How a nanobody meets a glutamate-and-tyrosine patch on an antidote protein, one mutation at a time

The residue to notice on this target is a glutamate. It sits on a helix beside small alanines, so it offers a negative charge with flat, greasy ground next to it. Close by, two aromatic residues, a phenylalanine and a tyrosine, form a second feature. The protein is an addiction module antidote protein from Stenotrophomonas, a family whose members typically neutralise a partner toxin.

Target sequence: MSKLKTIPFDPADYLADDVAIATYLSEALAAGDAGHFQEALGTVARARGMGGVAEVSGLGRESLYKALRPGAHPRFDTVQRVLSALGVHLIVQAGKA

Starting nanobody: QVQLQESGGGLVQAGGSLRLSCAGSGRISSFSAIAWFRQAPGKEREFVSSIYMRLGTSVYRDSVKGRFTIARDNAANAVYLQMNSLKPEDTAVYYCAALDEKTVYAYWGQGTQVTVSS

Folding the sequences together gives this model.
């Protein structure tokens, strides 16, 4: 059953800079579900603009849409290219982060 | 379903402080984030701050960094926004929102008025 359809004014407003994006994606990654992280990545890319992300990442628009489609399993190198295009990168930390 | 209630708003002189509270009828820690937004008359609602429930990390709008602090109190099932060094530009209705883990959909409170006089 879907939740009440109320959205933030503009996802781009709260995902507007690199810190906000990194914080959002880190929270999604902490869930421990790769599918959840992939969906969060798609949300950020759409909020920032799929055309711009495709251009900076060097992916074609069709390839980007396929990678970020719900349920997709993009290769890790594709994920890294998208993250770089969003101005963020992954860091591995020991212990509880 | 969850209901959110903001409190703590009011009238304060510039340079003053207020602490807003966002309390939930259900466990707010089950959401991805609790966020504060604000809306001044004639303007669009804008993001202020958020706290993420899994990692406990916080994000702030640039214009409030260093002046506002968001924190959660799991025992009280609440999130607080401590607002210091208030400016007239901070005058707005402040809303809290609980953000769903998988979507951009949110549950919103009804808002609390903050008025900062010079």
């Amino acid at each position: 059953m879907s939740k009440l359809k109320t959205i933030p004014f503009d996802p781009a407003d709260y995902l507007a800079d690199d810190v906000a994006i990194a914080t959002y994606l880190s929270e999604a990654l902490a869930a421990g579900d790769a599918g959840h992280f992939q969906e969060a990545l798609g949300t950020v890319a759409r909020a920032r603009g799929m055309g711009g992300v495709a251009e900076v990442s060097g992916l074609g628009r069709e390839s980007l849409y396929k990678a970020l489609r719900p349920g997709a399993h993009p290769r890790f190198d594709t994920v890294q290219r998208v993250l770089s295009a969003l101005g963020v990168h992954l860091i591995v930390q020991a212990g509880k982060a | 379903q969850v209901q959110l209630q903001e409190s703590g708003g009011g009238l304060v002189q510039a340079g003053g402080s207020l602490r807003l509270s966002c309390a939930g009828s259900g466990r707010i820690s089950s959401f991805s984030a609790i966020a504060w937004f604000r809306q001044a008359p004639g303007k669009e609602r804008e993001f202020v701050s958020s706290i993420y429930m899994r990692l406990g990390t916080s994000v702030y709008r640039d214009s409030v960094k260093g002046r506002f602090t968001i924190a959660r109190d799991n025992a009280a099932n609440a999130v607080y926004l401590q607002m210091n060094s208030l400016k007239p530009e901070d005058t707005a209705v402040y809303y809290c929102a609980a953000l769903d883990e998988k979507t951009v959909y949110a549950y919103w409170g009804q808002g609390t008025q903050v008025t900062v006089s010079s």

The glutamate is E27, its alanine neighbours are A30 and A31, and the aromatic pair is F9 and Y14. Numbering simply runs along each chain, so the nanobody numbers follow no antibody scheme. Structures and outcomes alike are computational estimates, and nothing here has been measured.

In the starting model, CDR2 of the binder covers E27: R54 forms a salt bridge with it, while Y52 and L55 pack around it. CDR3 lies across other parts of the surface, and the binder's framework residues F37 and F47 rest on F9 and Y14. Each step below changes one binder residue in the parent sequence, meaning the best design so far.

Step 1 is R54→K, in CDR2, and it is predicted to be strongly damaging. R54 pairs with target E27 by charge, bonds to it through its backbone, and lies along A30 and A31. Lysine keeps the positive charge, yet the model no longer settles on a trustworthy placement. Charge alone is apparently not enough; arginine's larger, flatter head group may matter here. The parent sequence stays as it was.

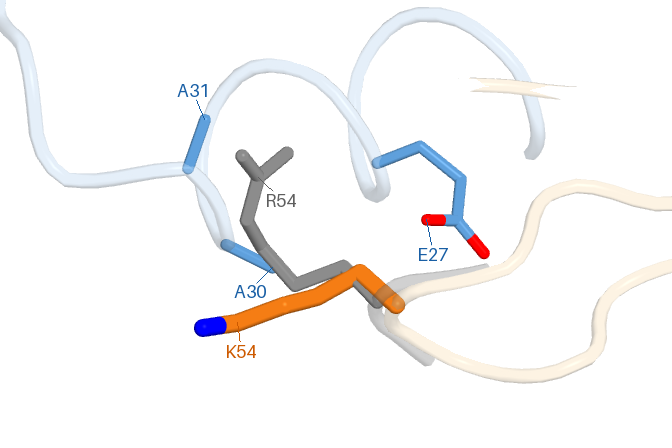
Close-up of R54→K with target residues E27, A30 and A31; the old side chain is gray, the new one orange and the target blue. Here and below, any dashes link polar atoms that lie close in one sampled model; a bond that most other predictions lack is treated as absent in the text.

Step 2 is Y52→D, also in CDR2. It is expected to reduce affinity severely. Y52 lies against target T23, Y24 and E27, and with aspartate there no reliable placement emerges. A likely reason is that a small acid gives up the aromatic surface and brings a negative charge towards E27, which is negative too. The parent sequence is unchanged.

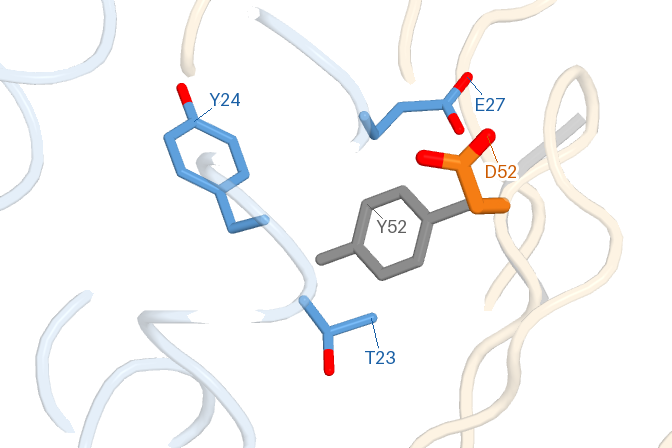
Close-up of Y52→D, the variant laid onto the earlier design's pose, with target residues T23, Y24 and E27.

Step 3 is T57→Y, at the far end of CDR2, and it is predicted to be highly damaging. T57 makes only slight contact with target T23. The tyrosine variant has no dependable model, so there are no new contacts to read; the added bulk may simply not fit. The mutation is not kept.

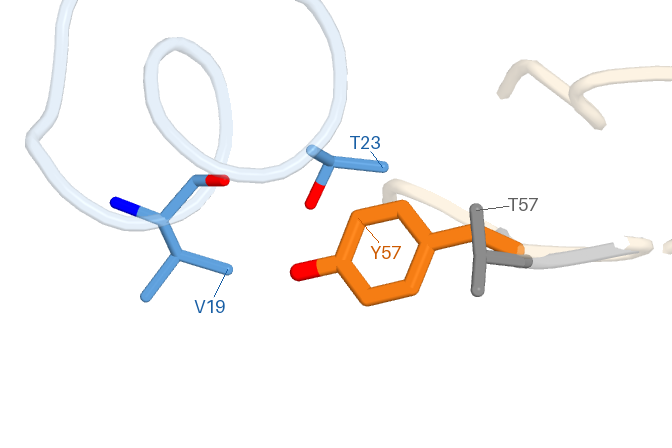
Close-up of T57→Y, the variant laid onto the earlier design's pose, with target residues V19 and T23.

Step 4 is L99→R, at the start of CDR3. This too is predicted to be severely damaging. L99 just grazes target Y14, and the arginine version yields no placement worth trusting. A long, charged side chain is probably a poor replacement for a greasy one beside these aromatic rings. The parent sequence carries on without it.

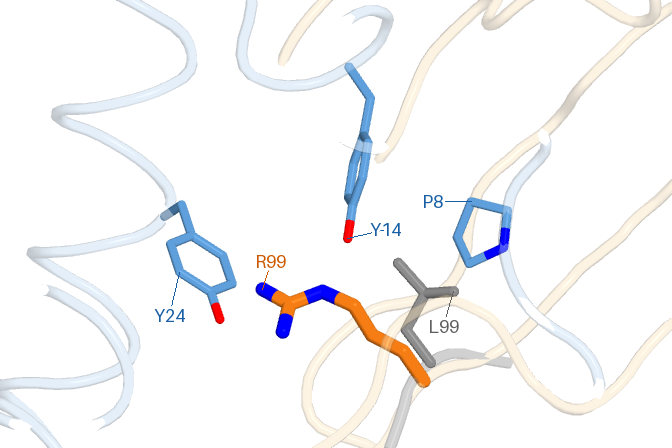
Close-up of L99→R, the variant laid onto the earlier design's pose, with target residues P8, Y14 and Y24.

Step 5 is D100→A, in CDR3, and it is predicted to be advantageous. Neither the aspartate nor the alanine holds a steady contact with the target, so any benefit must be indirect. Around it, F37 now reaches Y14, F47 packs on D13 and L99 packs on Y24, while E101 loses its packing on H36 and Y105 its packing on T6. The contacts don't say why this exchange pays off. D100→A is carried forward into the parent sequence.

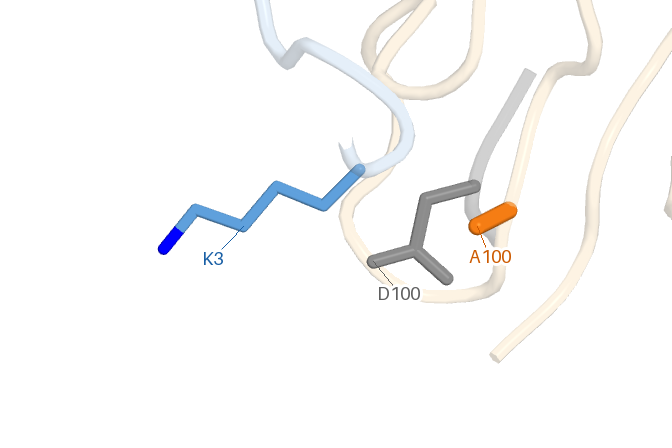
Close-up of D100→A with target residue K3.

Step 6 is T103→N, in CDR3, and it is expected to reduce affinity. In the parent sequence, T103 bonds through its backbone to target Y24, packs on E39 and A40, and hydrogen-bonds to T43. Asparagine shifts the backbone bond to Y14 and loses the contacts with E39 and T43. M53 gains a backbone bond to E27, but F37 comes off Y14. The slightly larger side chain may disturb a close fit. Threonine stays.

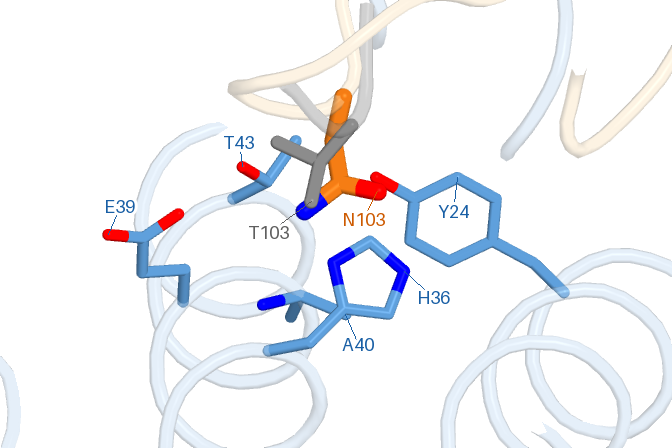
Close-up of T103→N with target residues Y24, H36, E39, A40 and T43.

Step 7 is M53→F, in CDR2, and it is predicted to be damaging. Both side chains only skim target E27, so the mutation earns nothing locally. Elsewhere L99 moves from Y24 to F9 and Y14, A106 gains a backbone bond with I7, and F47 loses both its packing on D13 and its backbone bond there. The loss around D13 may contribute, though the contacts don't settle it. Methionine remains.

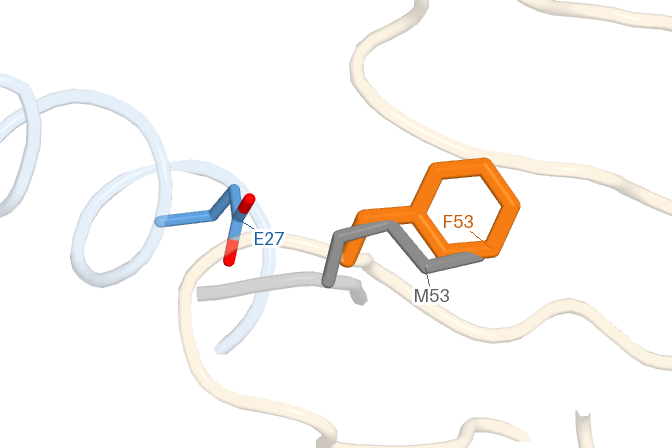
Close-up of M53→F with target residue E27.

Step 8 is Y52→R, a return to the CDR2 tyrosine of step 2. It is predicted to be very damaging. The positive charge might look like a match for E27, but the model again finds no reliable placement. Since aspartate fails here as well, what both variants lack is the tyrosine's aromatic surface against T23 and Y24, and that is the likelier problem. Y52 is retained.

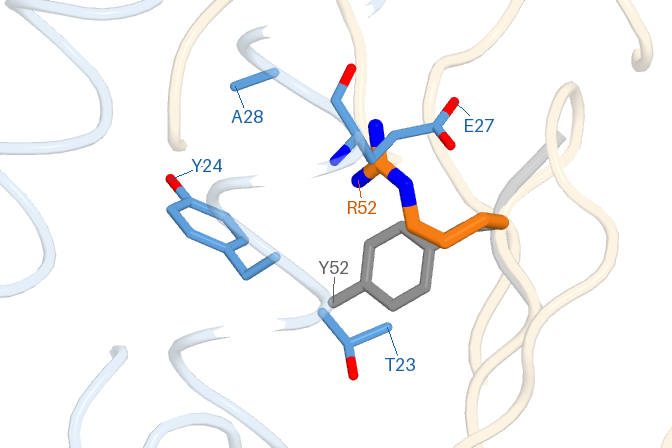
Close-up of Y52→R, the variant laid onto the earlier design's pose, with target residues T23, Y24, E27 and A28.

Step 9 is V104→W, in CDR3, and it is expected to reduce affinity. This happens despite a richer local interface: valine only brushes target P11 and Y14, whereas tryptophan packs on F9, P11, Y14, L15 and T43 and forms a backbone bond with F9. The cost appears nearby, where F37 leaves Y14, L99 leaves Y24 and T103 loses its backbone bond to Y24. So large a side chain probably pushes its neighbours out of place. Valine stays in the parent sequence.

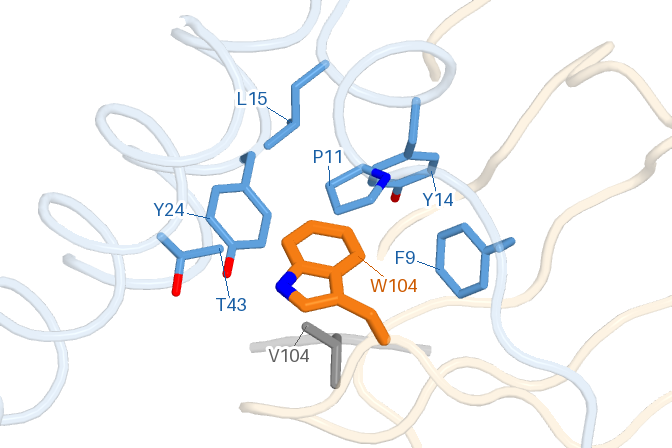
Close-up of V104→W with target residues F9, P11, Y14, L15, Y24 and T43.

Step 10 is E101→L, in CDR3, and it is predicted to be damaging. E101 bonds to target H36 through its backbone; leucine's backbone bonds to Y24 instead, and its side chain packs on A28 and H36. F47 also loses its hold on D13, and F37 its packing on Y14. Swapping a polar side chain for a greasy one may suit the ground near H36 badly. The glutamate is kept.

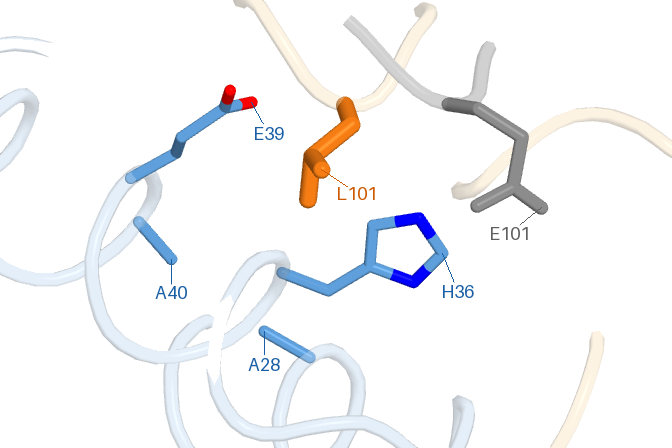
Close-up of E101→L with target residues A28, H36, E39 and A40.

Step 11 is Y107→R, late in CDR3, and it is expected to reduce affinity. The tyrosine packs on target L4, while the arginine has only faint contact with K5 and T6. Losing an aromatic ring from a greasy neighbour, and placing a positive charge near the lysine, plausibly explains it. The parent sequence keeps Y107.

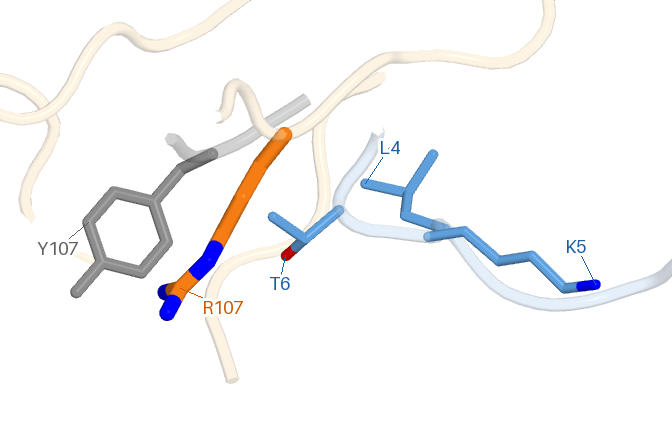
Close-up of Y107→R with target residues L4, K5 and T6.

Step 12 is A106→F, in CDR3, and it is predicted to be strongly advantageous. The alanine merely touches target K5, T6 and I7. The phenylalanine packs on F9 and Y14, and the whole binder shifts, so that S50 and Y52 both hydrogen-bond to Y14. F37's packing on Y14 and F47's contacts with D13 are given up. An aromatic side chain beside two aromatic residues is a natural match. The parent sequence now carries A106→F along with D100→A.

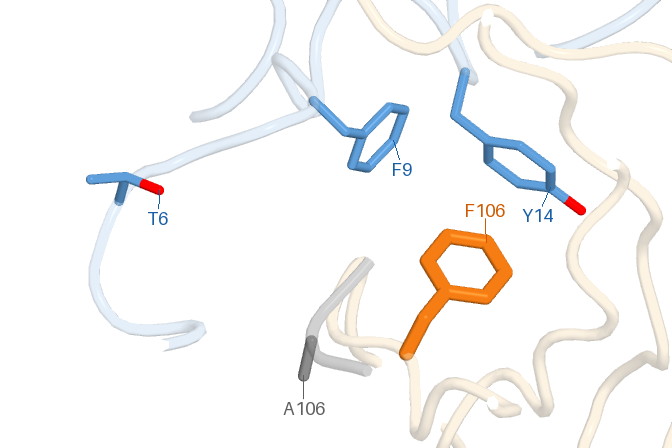
Close-up of A106→F with target residues T6, F9 and Y14.

Step 13 is S50→I, in CDR2, and it is predicted to be damaging. S50 hydrogen-bonds to target Y14 and packs on it; isoleucine, whose side chain cannot hydrogen-bond, barely meets it. The binder shifts, and Y52's bond to Y14 and M53's backbone bond to E27 disappear. A new salt bridge from K102 to D33 does not make up for this. Serine stays.

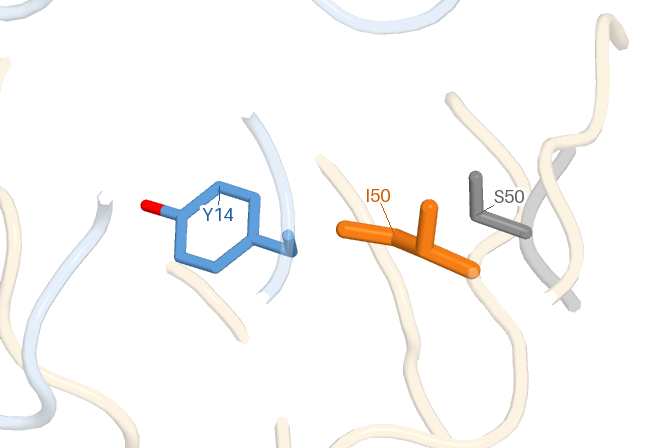
Close-up of S50→I with target residue Y14.

Step 14 is F106→T, at the position changed in step 12, and it is expected to reduce affinity. Threonine finds no steady contact, where the phenylalanine covers target F9 and Y14. The binder shifts again: S50 and Y52 lose their bonds to Y14, while F47 returns to D13. The smaller side chain probably cannot fill the space. F106 is retained.

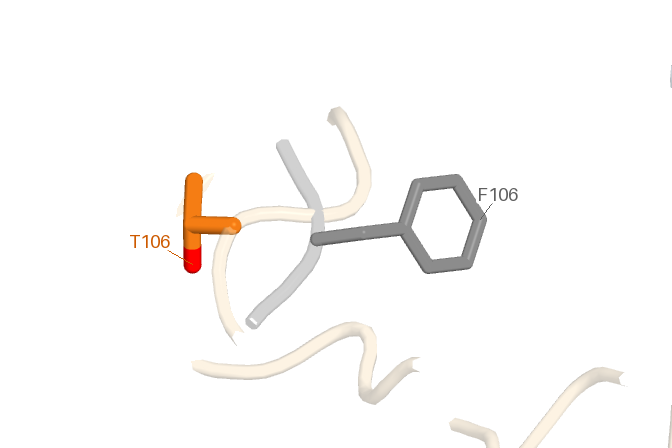
Close-up of F106→T, the old binder laid onto the new pose, with no target residue close enough to be drawn.

Step 15 is T103→K, in CDR3, and it is predicted to be severely damaging. T103's backbone bond to target Y24 vanishes, and the lysine just reaches F9. The pose moves, F37 leaves F9, L99 leaves Y24, and M53 loses its backbone bond to E27. A long, charged side chain seems too much for this spot, where asparagine was already unfavourable. Threonine remains.

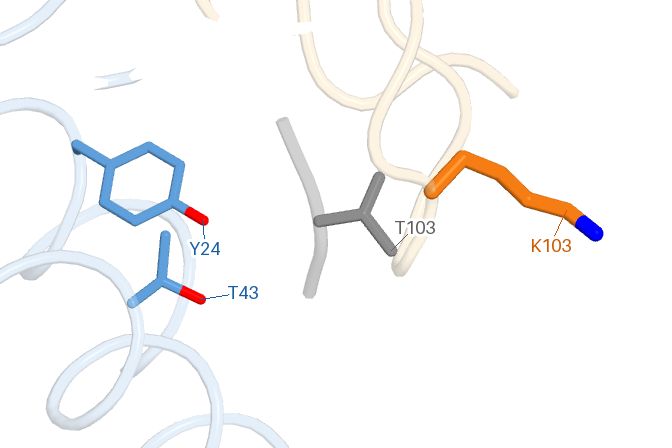
Close-up of T103→K with target residues Y24 and T43.

Step 16 is K102→R, in CDR3, and it is predicted to be tolerated, with affinity expected to be about the same. Both residues form a salt bridge with target E39, pack on H36 and E39, and keep backbone bonds to Y24 and T43. Arginine adds a hydrogen bond to H36 without a visible gain. Keeping the positive charge probably keeps what matters. The parent sequence retains lysine.

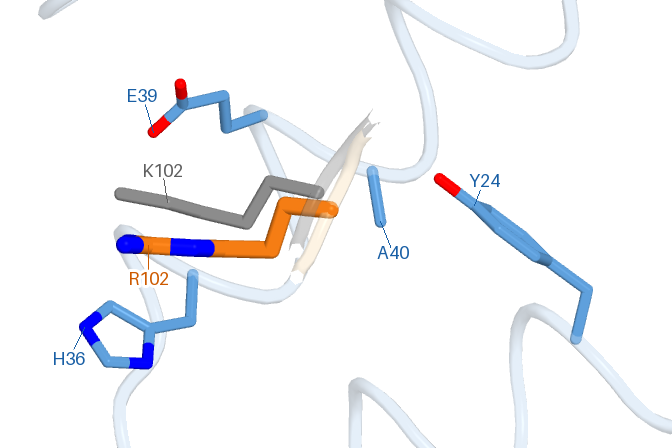
Close-up of K102→R with target residues Y24, H36, E39 and A40.

The best design is therefore the starting nanobody with D100→A and A106→F. It is predicted to be far better than the start, though confidence in its modelled interface is only moderate.

Final nanobody: QVQLQESGGGLVQAGGSLRLSCAGSGRISSFSAIAWFRQAPGKEREFVSSIYMRLGTSVYRDSVKGRFTIARDNAANAVYLQMNSLKPEDTAVYYCAALAEKTVYFYWGQGTQVTVSS

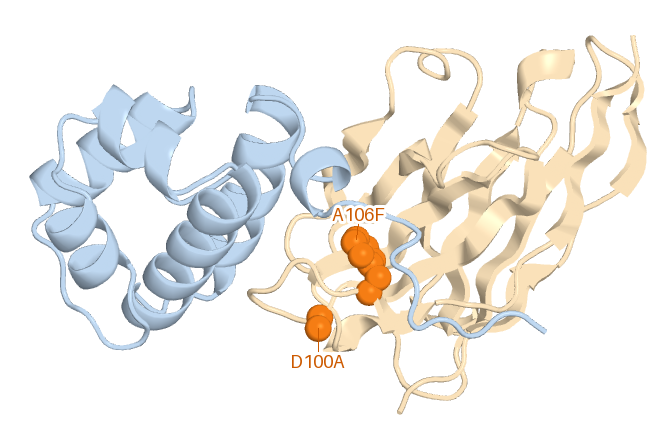
The whole final complex, target pale blue and binder pale orange, with the side chains that differ from the start shown as orange spheres.

What does this target want from a binder? At E27, the predictions favor arginine at 54, with lysine a poor stand-in, and an aromatic tyrosine at 52 rather than a charge of either sign. At F9 and Y14, they favor phenylalanine at 106 over alanine or threonine, with a small, polar serine at 50. At E39, position 102 wants a positive charge, and lysine or arginine will do. Threonine suits 103 better than asparagine or lysine. Leucine at 99, glutamate at 101 and tyrosine at 107 each beat the one alternative tried, and alanine beats aspartate at 100 for reasons the contacts leave open. The main thing to avoid is bulk where the fit is already settled, as with tyrosine at 57 or tryptophan at 104: extra contacts at one residue can cost more among its neighbours. Most of these mutations were tried only once, and many before F106 was in place, so treat them as leads to test.